# Fitting a helical minibinder to a cupin

This site on the target, a cupin, poses a mixed chemical problem. Aromatic rings and a methionine lie among histidines, amides and loop backbone, so a binder has to cover greasy surface while compensating any polar group it strips of water.

The target sequence: MRRASLDFEGFFDVRQTTDDAQAAQMTLSPGQSTGGPDNLHADSDQWLYVTSGSGRATVDGEDVRFAAGDLLVIEAGETHEIENDGDEPLETLNLYVPPIY

The starting binder, 86 residues long: SLSESALKTAKENAENAAKSMPPKDQKQLLAGFEKGEALFIEELKADPAIEKHLPKELVKTFRKVAASLPKKLAESLVDVVIMARV

Folding the sequences together gives this model.
Amino acid sequence: MRRASLDFEGFFDVRQTTDDAQAAQMTLSPGQSTGGPDNLHADSDQWLYVTSGSGRATVDGEDVRFAAGDLLVIEAGETHEIENDGDEPLETLNLYVPPIY
Amino acid sequence: SLSESALKTAKENAENAAKSMPPKDQKQLLAGFEKGEALFIEELKADPAIEKHLPKELVKTFRKVAASLPKKLAESLVDVVIMARV
Repeated sequence: MRRASLDFEGFFDVRQTTDDAQAAQMTLSPGQSTGGPDNLHADSDQWLYVTSGSGRATVDGEDVRFAAGDLLVIEAGETHEIENDGDEPLETLNLYVPPIY
Repeated sequence: SLSESALKTAKENAENAAKSMPPKDQKQLLAGFEKGEALFIEELKADPAIEKHLPKELVKTFRKVAASLPKKLAESLVDVVIMARV
């Protein structure tokens, strides 16, 4: 058993890695975005859980809004961009299945 | 290519991050990015298979360059690369 706490300090930090999955915390400041129309993970799904805040994802060109408590799965090969268009920090737990970092 | 697209986005991120920095830090961040980009292009030429392992291999290369930077700039350099491909 391995334990890590999510402190959401800084932009991005890998917290746990196993053979099959990888967990990272990510914090976006208001107005910050990541990814883009060409960003995808060819061989890994990305599970994104919103622990705090709200935002917008564009996945394969479709916009979806999310808030704390929401869980997204971005399947392998789907392009994606995540934006914090609010005024509070957006804090997320990201699982990459399999690991990519 | 995936590498060209990732580096283009990361460069834009670096330029945007630099806008809010003192001139000395701005120059040092952008010079660090240029070194990381050049190093990654050389590594890709030597072993094209590393393109199959983005973002891991891209982050790994930029951490090498970041090791010679002040801590704050080192973090920013790696962050602009990660921000392109999370």

All structures and changes in binding described here are computed predictions, not laboratory measurements. Each design mutates the best one so far, called the reference, and is judged against it.

## The C-terminal end and its surroundings

With V86N, predicted binding suffers. V86, the binder's last residue, rests against target F12, M26 and T34 while its backbone hydrogen bonds to target N39 and H80. The asparagine variant has no reliable placement, so lost hydrophobic packing is only a possible cause.

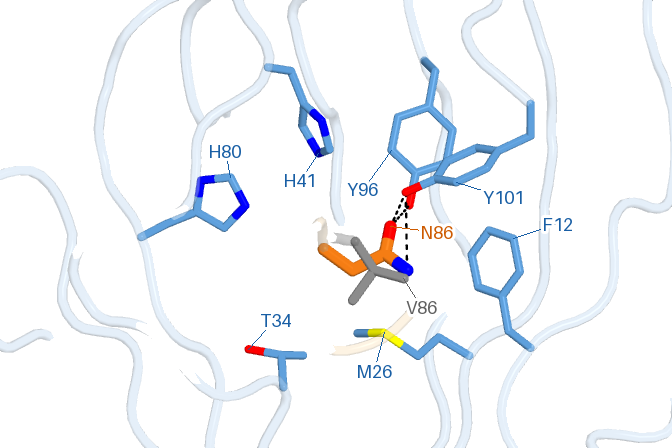
V86N among target F12, M26, T34 and H80, with the old side chain gray, the new one orange and target residues blue. These views use one predicted model apiece and draw its polar contacts as dashes; only those that persist from model to model count as bonds in the text.

For R85L, the computed result is parity with the reference. The arginine, on binder helix 5, lies against target N39 and bonds through its backbone to target Y101. Leucine keeps that bond and adds a backbone bond to N39, although binder S5 and K56 lose their hydrogen bonds to the target. The positive charge appears dispensable.

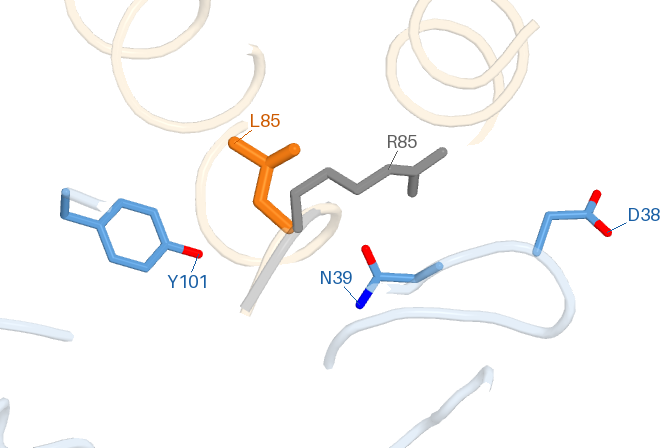
R85L beside target D38, N39 and Y101.

R85I comes out as affinity-neutral in the prediction. Isoleucine gives up the packing against target N39 but retains the backbone bond to target Y101, suggesting that the main chain does much of the work here. Neither replacement for the arginine is kept.

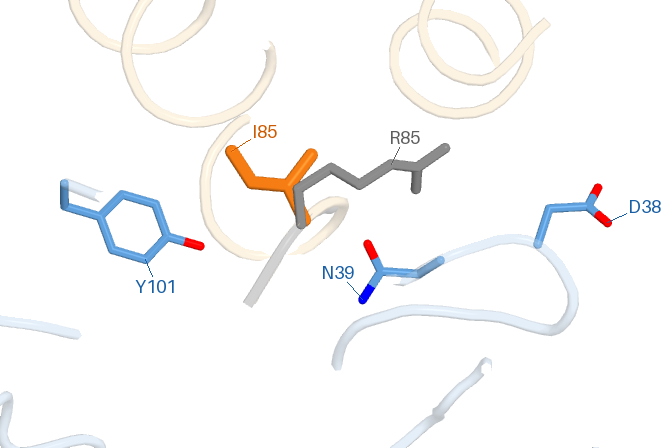
R85I beside target D38, N39 and Y101.

For D79W, modelled binding deteriorates sharply. The aspartate on helix 5 sits against target F11. An indole might seem a natural partner for that ring, but the variant cannot be placed with confidence, perhaps because there is too little room for it.

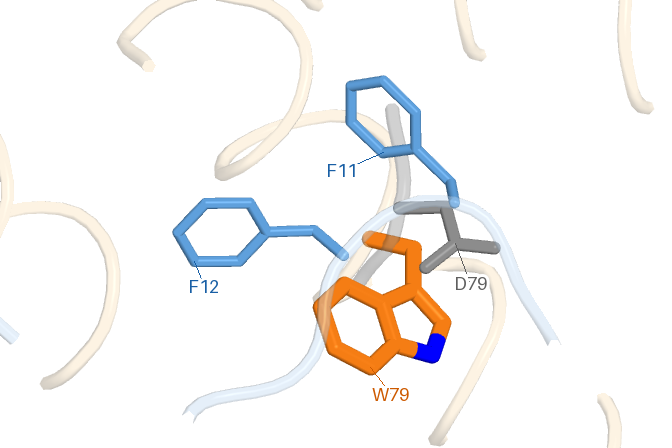
D79W near target F11 and F12.

After P55E, the binder is predicted to match the reference in affinity. The proline on binder helix 4 touches target I100 and Y101. Glutamate preserves those contacts and reaches target H41 with a hydrogen bond, while binder R85 exchanges packing for hydrogen bonds to target N39 and L40. The extra bonds bring no evident net benefit, and the starting design remains the reference.

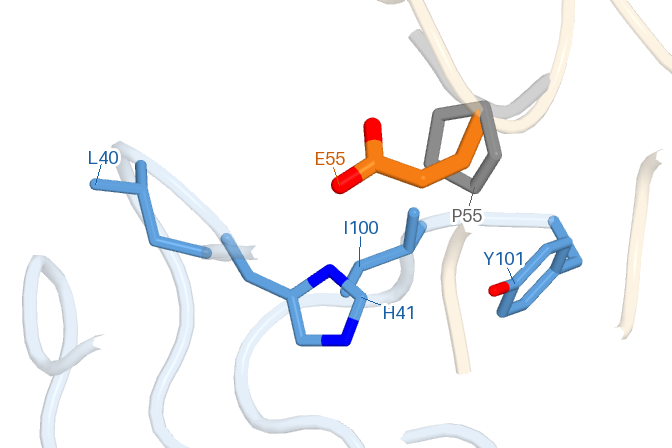
P55E with target L40, H41, I100 and Y101.

## The terminal pocket and the N39 loop

L2Q+R85I+V86N is expected to improve binding greatly, and it becomes the reference. Binder N86 gives up valine's packing against target M26 and T34, but stays against F12, keeps the backbone bonds to N39 and H80, and adds hydrogen bonds to target Y96 and Y101. An amide plausibly suits a pocket offering tyrosine hydroxyls. Binder Q2 and I85 only graze the target, and binder M83 trades packing against target T34 for a backbone bond to it.

V86N alone was unfavorable and R85I alone neutral, while L2Q has no separate test. The gain therefore belongs to the combination, and all three mutations are carried forward.

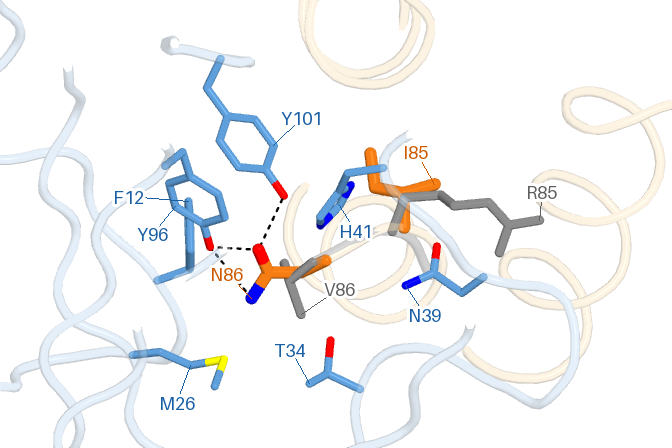
V86N and R85I among target F12, N39, Y96 and Y101.

With I85V, predicted binding is essentially unaffected. Valine, like isoleucine, only brushes target N39, H41 and Y101, which may be why removing a carbon matters little. Binder V59 loses its contact with target Y101, and the reference keeps I85.

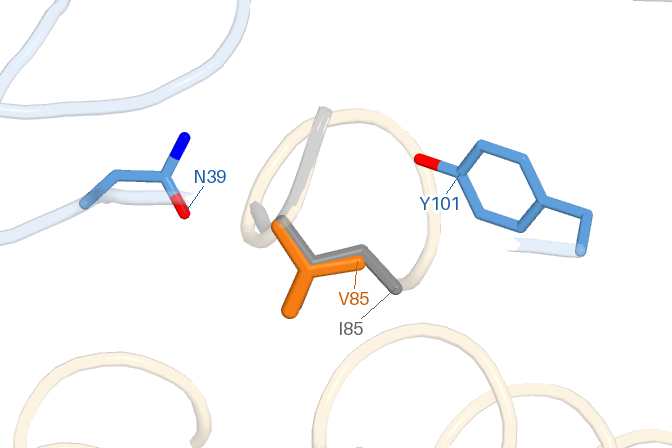
I85V beside target N39 and Y101.

For Q2R+M83E+I85T, the computed result is a large loss. Each new residue finds a hydrogen bond: R2 to the backbone of target L40, E83 to target Q32, and T85, through its backbone, to target N39. However, binder P55 and K56 come off target Y101, and binder N86 off target F12. Lost packing, or a carboxylate replacing methionine against target F11, could outweigh the new bonds, but the causes cannot be separated.

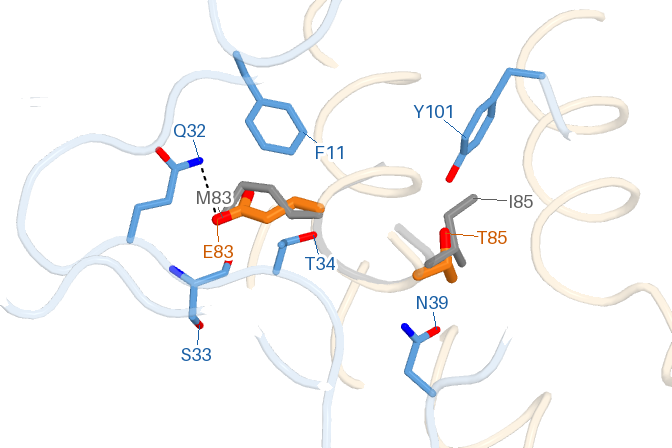
M83E and I85T with target F11, Q32, T34 and N39.

D79A+A84I+I85M is predicted to be strongly affinity-reducing. These helix 5 mutations shorten the side chain against target F11, enlarge an alanine that skims target G35 and N39, and put a flexible chain at position 85. No dependable complex emerges. Crowding at position 84 and lost contact at 79 are both plausible, but neither is isolated.

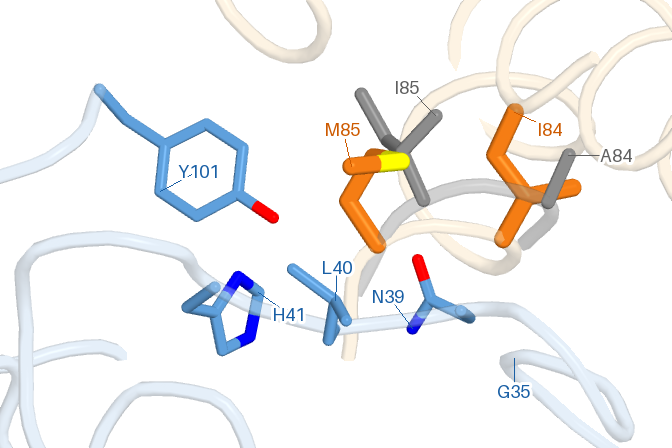
I85M and A84I near target G35, N39, H41 and Y101.

For A6V+I85L+N86V, modelled binding falls steeply. Binder position 6 makes no lasting target contact either way, and L85 bonds through its backbone to target Y101. Valine at 86 recovers the packing against target M26 and T34 but forfeits asparagine's bonds to target Y96 and Y101 and its backbone bond to H80. That suggests the polar network is worth more than the packing in this background, though the other mutations may contribute.

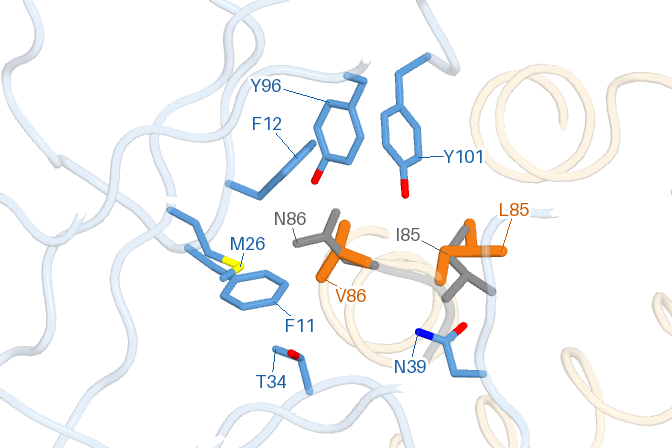
N86V and I85L among target F12, M26, T34, Y96 and Y101.

After S5K+M83Y+N86Y, predicted affinity drops far below the reference. Binder K5 loses serine's glancing contact with target D38, while Y83 stays against target F11 and bonds to Q32. Y86 reaches across target F12, M26, T34 and H80, bonding to Q46 and N94 in place of Y96 and Y101. A fuller pocket is evidently not enough. The rings may introduce strain, but the contacts alone do not settle it.

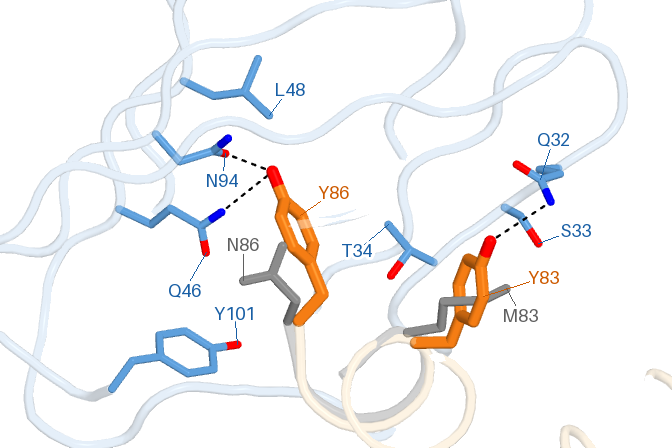
N86Y and M83Y with target Q32, T34, Q46 and N94.

P55L+A84T+N86E is expected to weaken binding severely. The design replaces the proline against target I100 and Y101, adds a branched side chain near target G35, and puts a charge where the terminal amide sat. Burying a carboxylate beside target F12 could be costly, but without a trustworthy pose this remains conjecture.

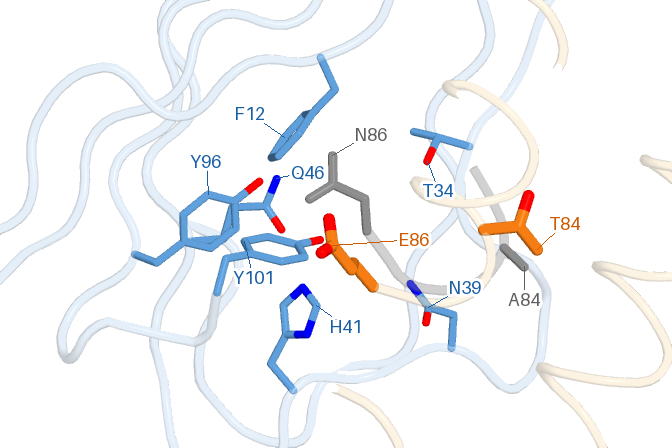
N86E and A84T laid onto the earlier design's pose, near target F12, N39, Y96 and Y101.

With I85S, predicted binding suffers badly. Isoleucine made only light contact, and serine gains a backbone bond to target N39. Next door, however, binder N86 leaves target F12 and picks up a bond to target Q46. Since valine is tolerated, a nonpolar side chain at 85 may help seat the terminal residue. The earlier design containing T85 loses the same F12 contact.

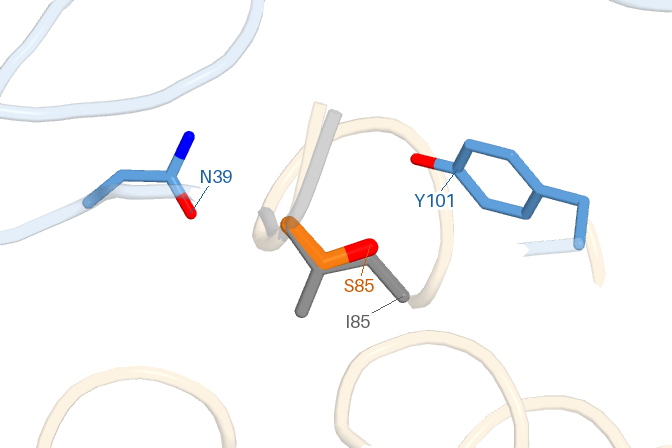
I85S beside target N39 and Y101.

## The phenylalanine patch and the helix 4 flank

For I82D, the computed result is a large loss against the reference. I82 on helix 5 lies across target F11 and F12, a natural setting for a branched hydrocarbon. The aspartate variant finds no convincing pose, probably because these rings cannot compensate a charge removed from water.

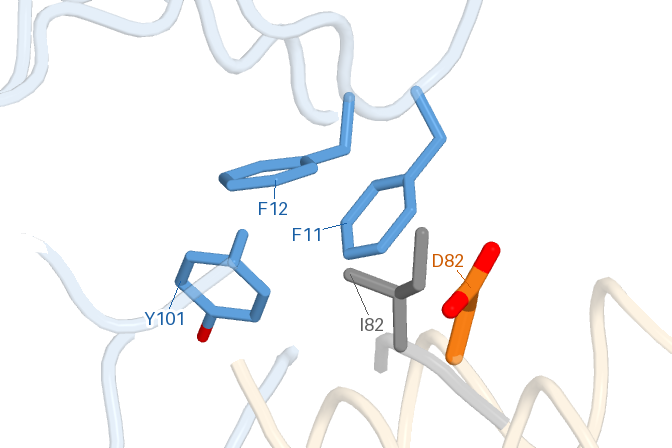
I82D near target F11, F12 and Y101.

P55G+V59N+N86G is modelled as heavily affinity-reducing. On helix 4, G55 and N59 keep only faint contact with the target's I100 and Y101 end, and binder K56 also leaves Y101. G86 bonds through its backbone to target T34, Q46 and Y96, but has no side chain to cover F12. Thinner packing and a more flexible backbone may both contribute.

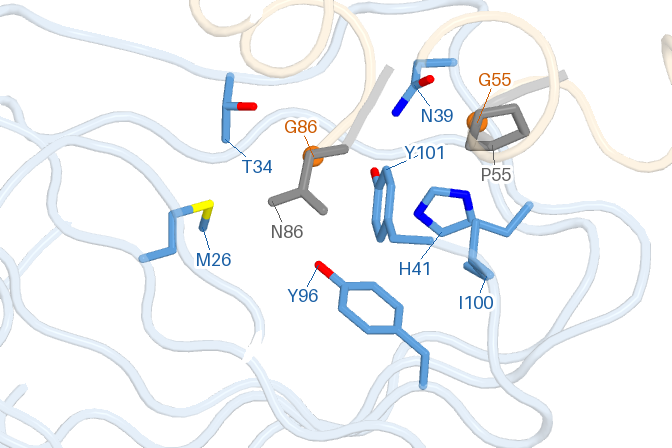
N86G and P55G with target T34, Y96, I100 and Y101.

For I82Y+M83Y+I85Q, predicted binding deteriorates greatly. Tyrosines replace the aliphatic side chains covering target F11 and F12, and position 85 turns polar. The binder's placement becomes uncertain, so there are no new contacts to interpret, although overcrowding of the patch is a reasonable guess.

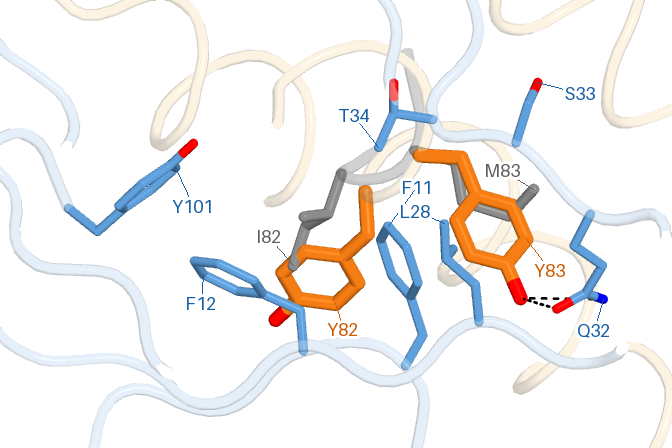
M83Y and I82Y near target F11, F12, Q32 and T34.

After P55E, the binder is predicted to gain affinity, and this design becomes the reference. Glutamate again keeps proline's contacts with target I100 and Y101 while touching and hydrogen bonding to target H41. Its methylenes can supply packing while its carboxylate meets the imidazole. Binder K56 loses contact with target Y101, and binder N86 loses its backbone bond to target N39.

The same mutation made the same contacts in the starting design without a gain. Its value thus seems to depend on the changes at binder positions 2, 85 and 86, for reasons the contacts leave unclear.

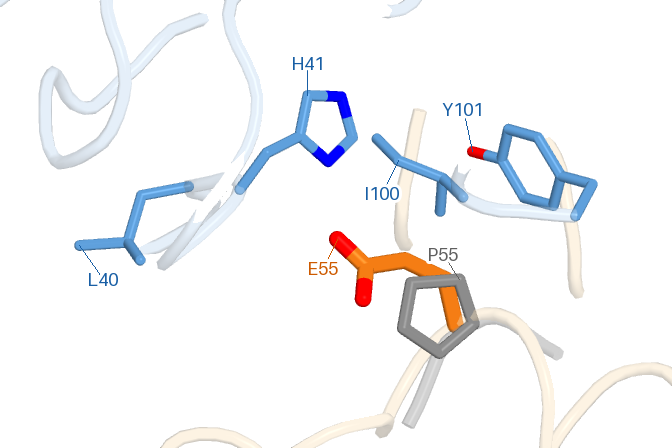
P55E with target L40, H41, I100 and Y101.

Q2F+D79L+I85N is expected to weaken binding greatly. In the current reference, binder Q2 lies against target L40 and bonds to its backbone, D79 touches target F11, and the I85 backbone bonds to target N39. Phenylalanine cannot make glutamine's side-chain bond, and a polar residue at 85 recalls I85S. With no reliable pose, the loss cannot be assigned to any one mutation.

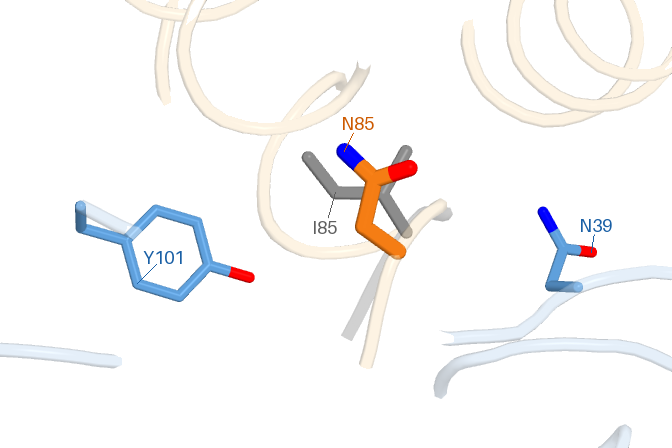
I85N beside target N39 and Y101.

With Q2E+E55Y+M83W, predicted binding suffers heavily. The mutations remove the amide donor near target L40, take away the carboxylate partner of target H41, and put an indole where methionine met target F11. Any of these could hurt, and the modelled complex is too uncertain to distinguish them.

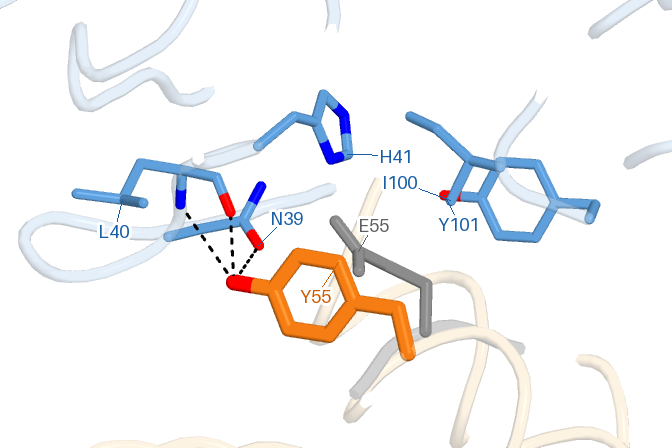
E55Y near target H41, I100 and Y101.

## The interface as a whole

The best design is the starting binder with L2Q+P55E+R85I+V86N. It is predicted to bind far better than the start, and its interface is modelled with confidence.

Its sequence: SQSESALKTAKENAENAAKSMPPKDQKQLLAGFEKGEALFIEELKADPAIEKHLEKELVKTFRKVAASLPKKLAESLVDVVIMAIN

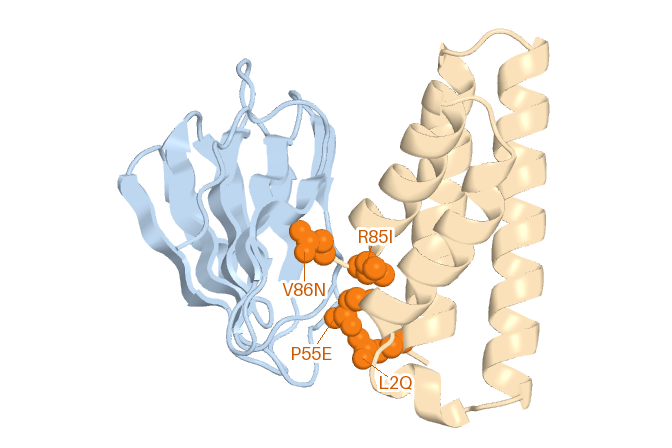
The whole final complex, with the target pale blue, the binder pale orange and the side chains that differ from the start as orange spheres.

The predictions favor a binder whose helix 5 covers target F11 and F12 with moderately sized side chains. Binder I82 should stay hydrophobic, and D79 should not grow into tryptophan. Methionine is the safest choice at 83, although its replacements appear only alongside other mutations. At 85, isoleucine or valine suits the asparagine-ended binder despite making little direct contact.

Around that patch, the predictions favor well-placed polar groups: binder N86 against target F12 and bonded to Y96 and Y101, binder Q2 at the backbone of target L40, and binder E55 reaching target H41 while it and V59 cover target Y101. These preferences depend on context, since neither N86 nor E55 helps the starting design alone.

The predictions disfavor aspartate at 82, serine at 85, and the combinations that load the end of helix 5 with aromatic rings. They also give little reward to new hydrogen bonds that come with lost packing against target F12.